The target is the group 1 truncated hemoglobin of Rozella allomycis.

Target sequence: MPESGTLYDEIGGAETVSAVVDYFYSLLIKDKRVKKYFESIDLDRLKIMQKSFISSVCGGPAYNGQSMRSAHKRLLDLENKHFDAILENLETAMKKAAKKTISEENRKKILAVAETTRKDVLGK

Starting minibinder sequence: GEEEEEEEERRREREKMEAIIKIVKMFIYGMLAYLILDRKGLSKEEKKEALKSLRETAPDFMDPFLDEIEEEIENQ

The predicted pose of the binder on its target:
Amino acid sequence: MPESGTLYDEIGGAETVSAVVDYFYSLLIKDKRVKKYFESIDLDRLKIMQKSFISSVCGGPAYNGQSMRSAHKRLLDLENKHFDAILENLETAMKKAAKKTISEENRKKILAVAETTRKDVLGK
Amino acid sequence: GEEEEEEEERRREREKMEAIIKIVKMFIYGMLAYLILDRKGLSKEEKKEALKSLRETAPDFMDPFLDEIEEEIENQ
Repeated sequence: MPESGTLYDEIGGAETVSAVVDYFYSLLIKDKRVKKYFESIDLDRLKIMQKSFISSVCGGPAYNGQSMRSAHKRLLDLENKHFDAILENLETAMKKAAKKTISEENRKKILAVAETTRKDVLGK
Repeated sequence: GEEEEEEEERRREREKMEAIIKIVKMFIYGMLAYLILDRKGLSKEEKKEALKSLRETAPDFMDPFLDEIEEEIENQ
């Protein structure tokens, strides 16, 4: 029985998420700016886990925000140019694989939220 | 009235933004956790420390996913 009235349903649910995730990683493994980070990754497992977890979160408990006090440590050798590549490929994946299901408005909101994670990702 | 309609629209927009935040953070932090798992040049202990640092930033709803990554690190 489908659950209705969520963002997940609005963007086309499992079909859209699967298409965007698959296309995103297909772009990343060819992008010379970041492909080195993904060459040894079990991408099939990563993609399956992300698709499943996104579906679960859309029907799961409400987000419970936390105030974090810790100093951020650099997690990887990622720089701004690598994060830029990630965002550009995410935008392309949504435009190419979900043109009819993710509206321009939602795409811009998604990218704006992704931008807010930049400092955490880069450890800055 | 018009005020009630505007208030309902603001509430709906907040709920939509909260959902977008959950989806996007799940996607971004999930990707980071996997990159830590397979990071060349890190020992098992260094990977566990990096994952611990990620947990301090990640929302609570990420815990089941991060638990799975930690288990995978232990099995390396």

Every structure and binding effect we discuss is a computed prediction, and none has been measured.

## Variant 1: F65Y

With F65Y, affinity for the target will probably increase. In the binder's third helix, Tyr65 rests against the target's Met49 and Phe53, just as phenylalanine did, so its own contacts don't explain the gain. Elsewhere, binder Tyr29 picks up target Thr117, hinting at a small adjustment in fit. We carry F65Y forward as the running best.

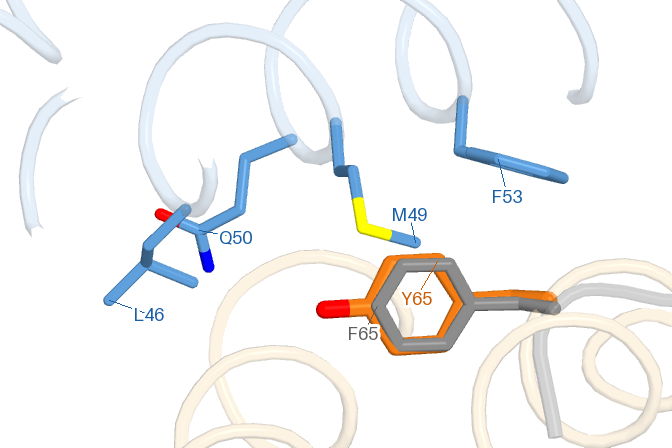
F65Y beside target Met49 and Phe53, with the old side chain gray, the new one orange and target residues blue. Throughout, dashed lines are the polar contacts of just the one model drawn; a bond that most other predictions lack is treated as absent in the text.

## Variant 2: F61L

Variant F61L behaves in the prediction much like the running best. Near the start of the third helix, leucine keeps phenylalanine's contacts with target Val57 and Tyr63, so a ring seems optional here. We stay with Phe61.

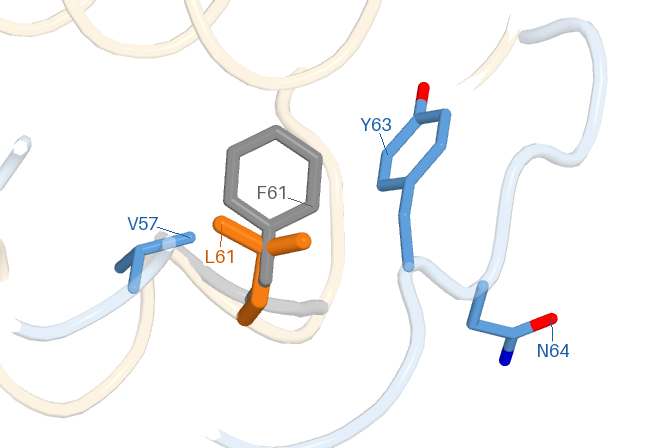
F61L with target Val57, Tyr63 and Asn64.

## Variant 3: V24I

V24I is worth a look, because it is predicted to impair binding. In the first helix, both side chains meet target Ile110, Val113 and Ala114, but binder Phe27 and Tyr29 lose touch with target Leu90 and Thr117, respectively. Perhaps valine already fills the space, and the extra carbon nudges the helix.

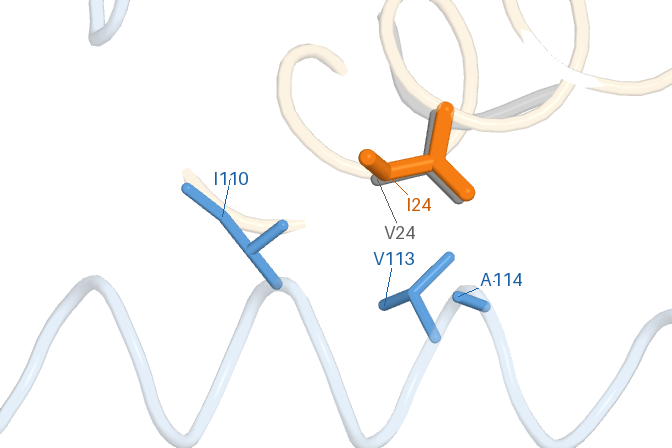
V24I with target Ile110, Val113 and Ala114.

## Variant 4: F61Y

With F61Y, affinity will probably stay put. The ring still lies against target Val57 and Tyr63, and the added hydroxyl finds no steady hydrogen bond. The running best stands.

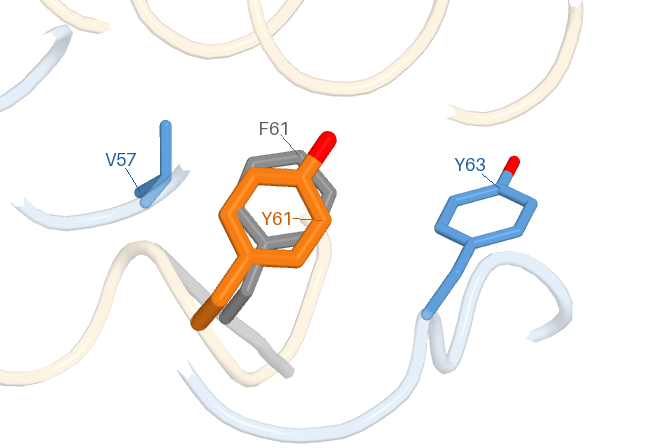
F61Y with target Val57 and Tyr63.

## Variant 5: E49L

Variant E49L comes out as a weaker predicted binder. Glu49, in the second helix, has no lasting contact with the target, whereas leucine reaches target Lys73. Meanwhile, binder Tyr29 loses its packing against target Thr117 and Asp120, which may cost more than the new contact brings.

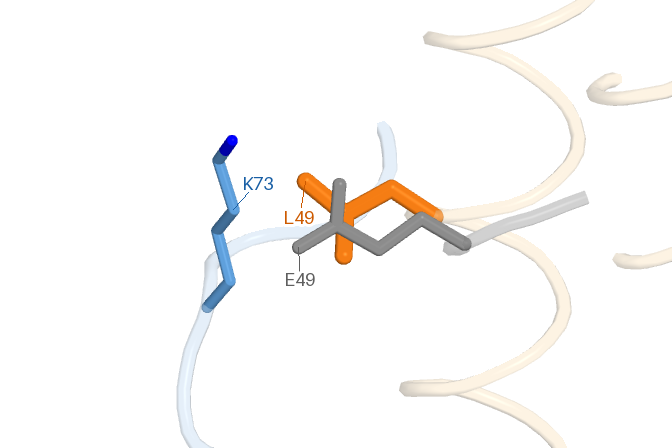
E49L with target Lys73.

## Variant 6: R39S

R39S deserves a look, because it is expected to leave binding unchanged. Arg39, in the loop after the first helix, hydrogen-bonds to the backbone of target Leu75, while the short serine makes no steady contact. That bond seems dispensable, or is offset by new ones, such as binder Tyr34's to the backbone of target Asp42. We keep arginine.

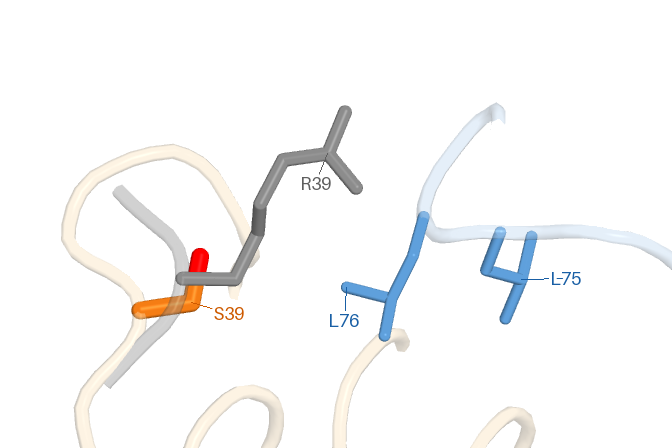
R39S with target Leu75 and Leu76.

## Variant 7: M31E

With M31E, affinity will probably fall sharply. Met31 extends from the first helix into a hydrophobic pocket formed by target Phe24, Tyr25, Phe38 and Ile86. With glutamate, no reliable bound arrangement emerges, so we have no new contacts to read. The likely problem is the cost of stripping water from a charge to bury it there.

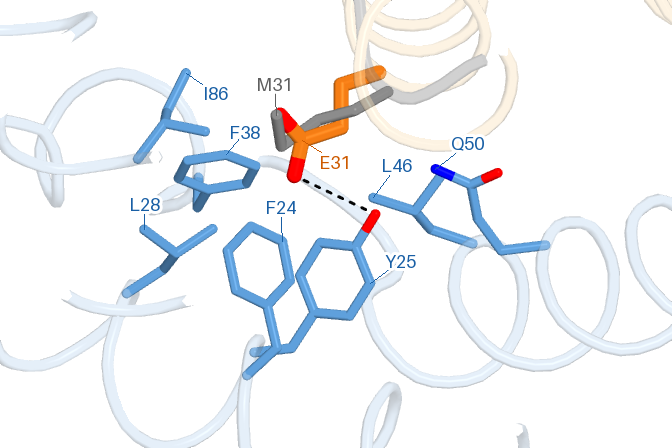
M31E with target Phe24, Tyr25, Phe38 and Ile86.

## Variant 8: K22F

Variant K22F is modelled as a compromised binder. From the first helix, Lys22 hydrogen-bonds to the backbone of target Val57 and Pro61 and leans against Val57 and Tyr63. Phenylalanine keeps only the nonpolar contact with Val57, and the binder shifts position. A ring cannot replace the amine that probably pins this target loop.

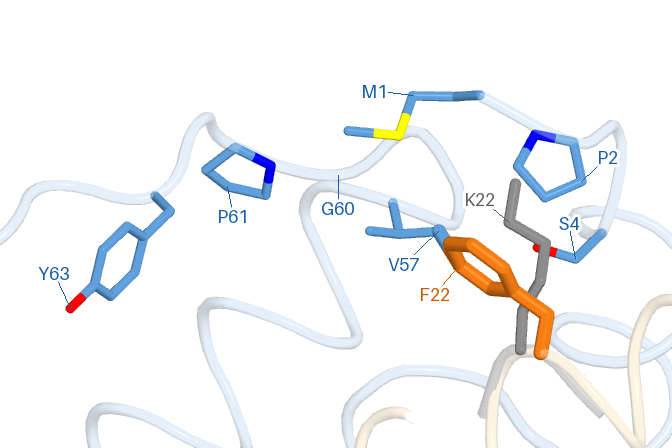
K22F with target Val57, Gly60, Pro61 and Tyr63.

## Variant 9: Y29N

Y29N is worth our attention, because it greatly impairs predicted binding. Tyr29, in the first helix, lies against target Thr117 and Asp120 and hydrogen-bonds to the aspartate. Asparagine holds no steady contact. It can form hydrogen bonds too, but is presumably too short to do so here.

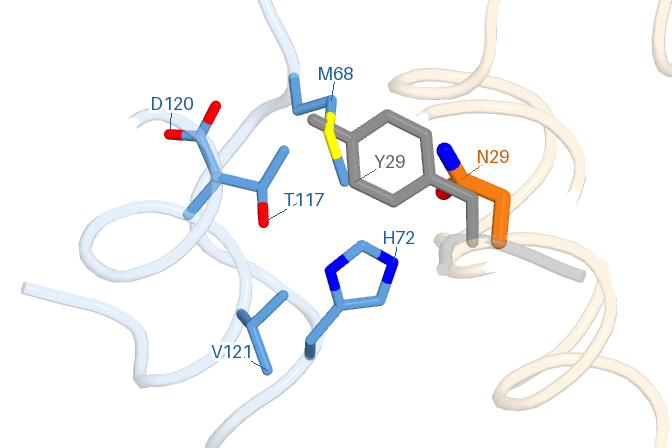
Y29N with target Met68, Thr117 and Asp120.

## Variant 10: P59V

With P59V, we expect affinity to hold steady. In the loop before the third helix, proline touches target Tyr63, while valine only grazes target Gln66. Neither proline's rigidity nor that contact appears essential, and the running best is unchanged.

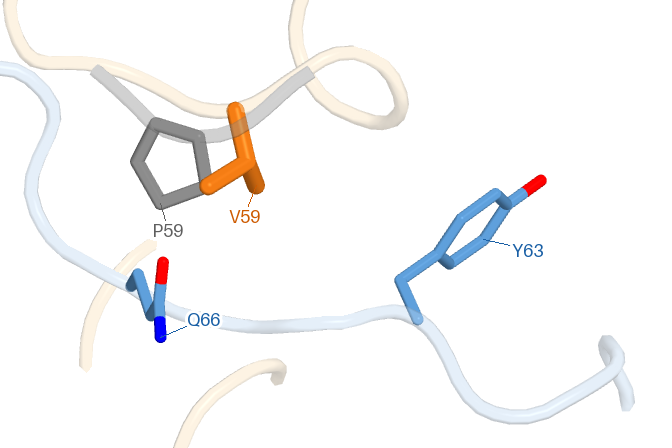
P59V with target Tyr63 and Gln66.

## Variant 11: E49Y

Variant E49Y behaves as a poorer binder in the prediction. Like leucine, tyrosine reaches target Lys73, which glutamate does not steadily touch. Again binder Tyr29 comes away from target Thr117 and Asp120, this time losing its hydrogen bond too. Both mutations suggest that a greasier residue here disturbs a more valuable contact.

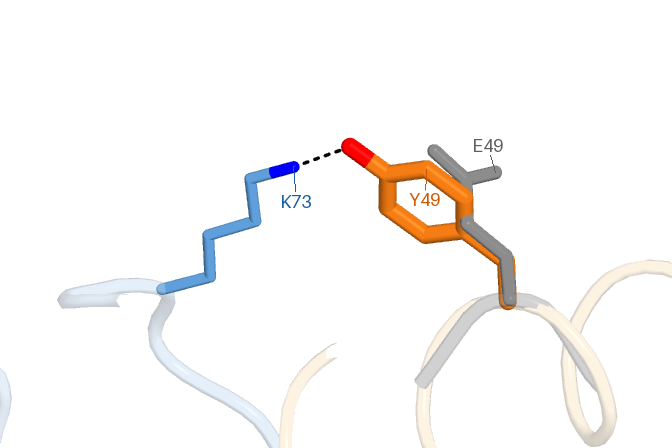
E49Y with target Lys73.

## Variant 12: F61P

F61P merits a look, because it is computed to weaken binding. Proline loses target Tyr63 and only brushes Val57 and Phe53. Since leucine and tyrosine are tolerated, this position probably needs enough reach to cover Val57 and Tyr63, though proline may also alter the backbone.

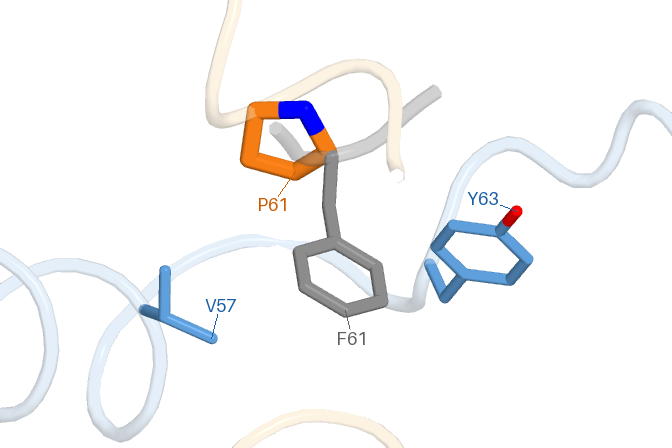
F61P with target Val57 and Tyr63.

## Variant 13: E68F

With E68F, affinity will probably decrease. Glu68, in the third helix, forms a salt bridge with target Arg45 and touches Met49 and Phe53. Phenylalanine retains only Met49. Glutamate apparently suits this border, where nonpolar surface meets a positive charge.

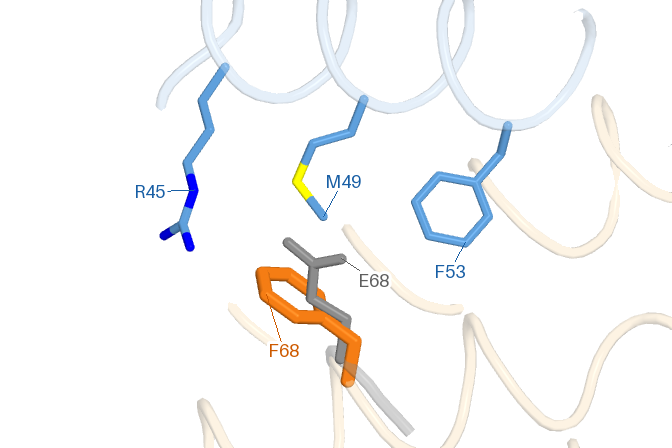
E68F with target Arg45, Met49 and Phe53.

## Variant 14: Y65L

Variant Y65L is predicted to match the running best. Leucine covers target Met49 and Phe53 as tyrosine does, so neither the ring nor the hydroxyl looks necessary. Why phenylalanine trails tyrosine remains unexplained. We keep Tyr65.

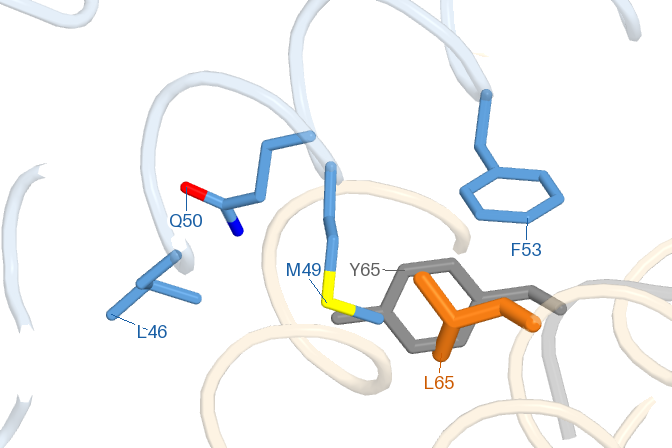
Y65L with target Met49 and Phe53.

## Variant 15: Y34L

Y34L is worth a look, because it doesn't move predicted binding. Late in the first helix, leucine keeps tyrosine's contacts with target Leu46 and Met49, gives up Arg45, and gains Gln50 and Phe53. It looks like an even trade, and Tyr34 stays.

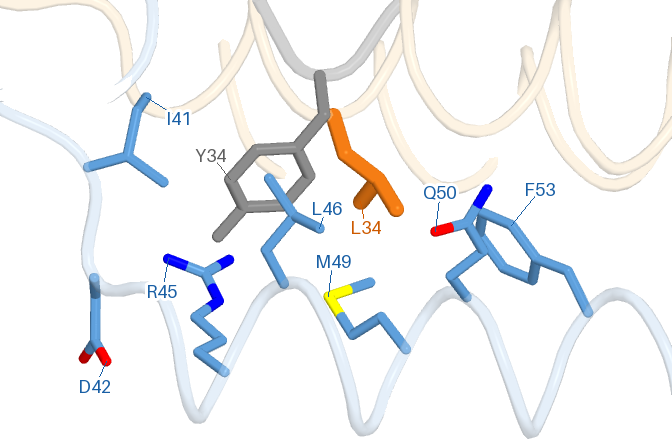
Y34L with target Arg45, Leu46, Met49, Gln50 and Phe53.

## Variant 16: Y29H

With Y29H, affinity is likely to drop. Histidine touches target Met68 but loses tyrosine's hold on Thr117 and Asp120, hydrogen bond included. The penalty is smaller than with asparagine, perhaps because this ring keeps some contact, but tyrosine's length seems to matter.

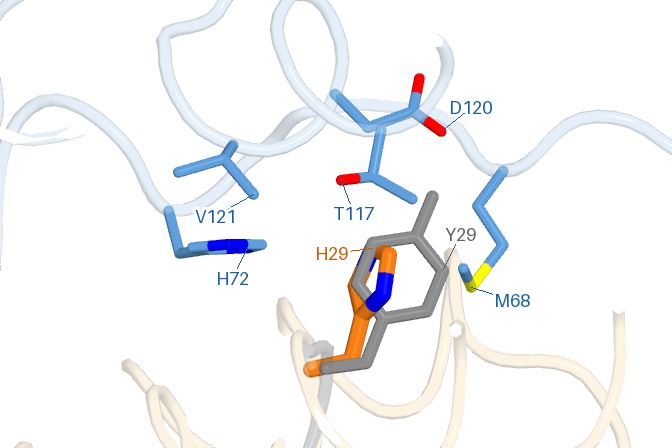
Y29H with target Met68, Thr117 and Asp120.

## Variant 17: I69E

Variant I69E emerges as a weaker predicted binder. Ile69, in the third helix, touches target Met49, and glutamate finds no lasting partner. A charge is presumably poor cover for methionine, even though the positive Arg45 of the target lies nearby.

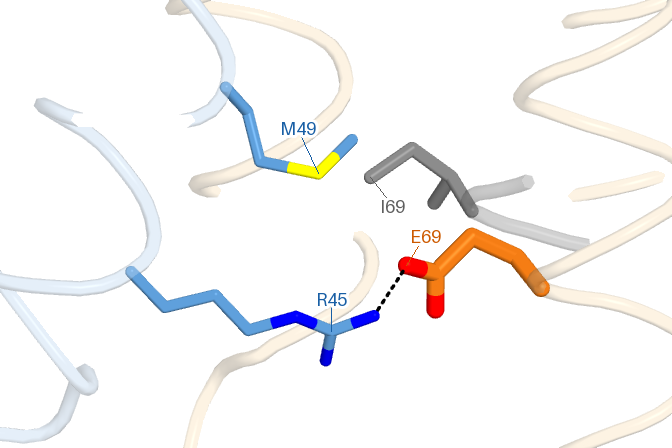
I69E with target Arg45 and Met49.

## Variant 18: I28M

I28M deserves a look, because it is predicted to improve binding. In the first helix, isoleucine only skims target Ile86, Thr117 and Val121, whereas methionine settles against Phe83, Ala114 and Thr117. Its longer, unbranched chain probably fills space that isoleucine leaves open. I28M joins F65Y in the running best.

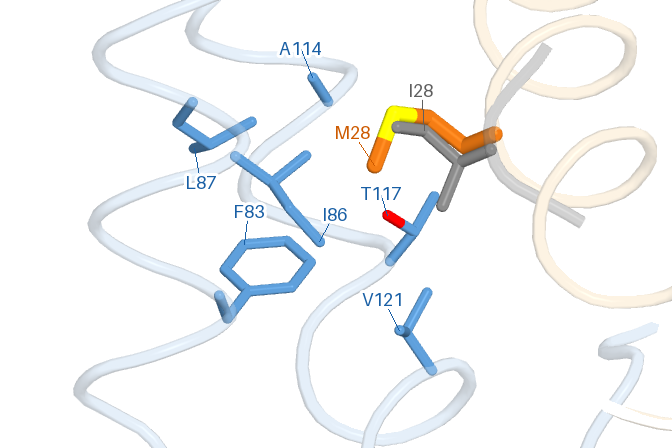
I28M with target Phe83, Ile86, Ala114, Thr117 and Val121.

## Variant 19: D60S

With D60S, affinity will probably stay where it is. Asp60, at the start of the third helix, makes a backbone hydrogen bond with target Gln66. Serine has only glancing contact with target Pro61, Ala62 and Gln66, so that bond seems to add little. We keep aspartate.

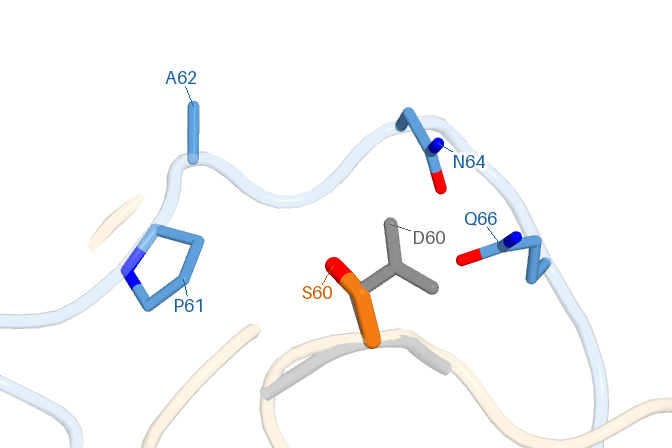
D60S with target Pro61, Ala62 and Gln66.

## The final design

The best design overall is I28M/F65Y. It is predicted to bind far better than the starting design, with a confidently modelled interface.

Final sequence: GEEEEEEEERRREREKMEAIIKIVKMFMYGMLAYLILDRKGLSKEEKKEALKSLRETAPDFMDPYLDEIEEEIENQ

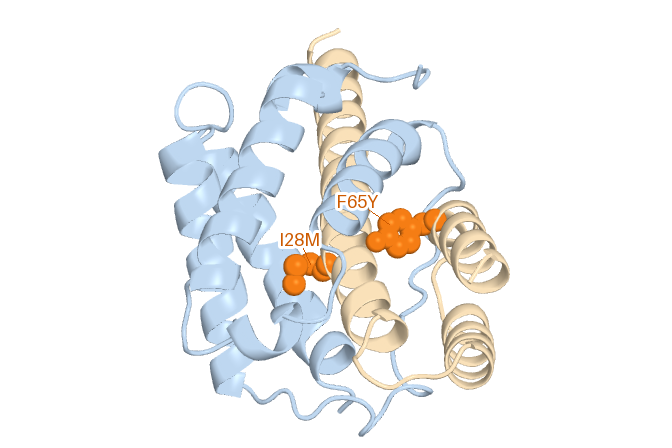
The final complex, with the target pale blue, the binder pale orange and the mutated side chains as orange spheres.

So what does this target want? The predictions favor a first helix that fits its hydrophobic surfaces closely: Met31 in the pocket around target Phe24 and Phe38, Met28 reaching target Phe83, and a compact Val24 against target Ile110 and Val113. Binder Ile20, Ile23, Met26 and Phe27 also line this interface, though no variant tests them.

Around that core, they favor polar side chains with the reach to meet a partner: Tyr29 for target Asp120, Lys22 for the backbone of target Val57 and Pro61, and Glu68 for target Arg45. Binder positions 34, 61 and 65 accept either tyrosine or leucine, while the tested mutations at 39, 59 and 60 make little difference.

The predictions argue against a negative charge at binder position 31 or 69, extra bulk at 24, shorter side chains at 29, proline at 61, and hydrophobic replacements for Lys22, Glu49 or Glu68.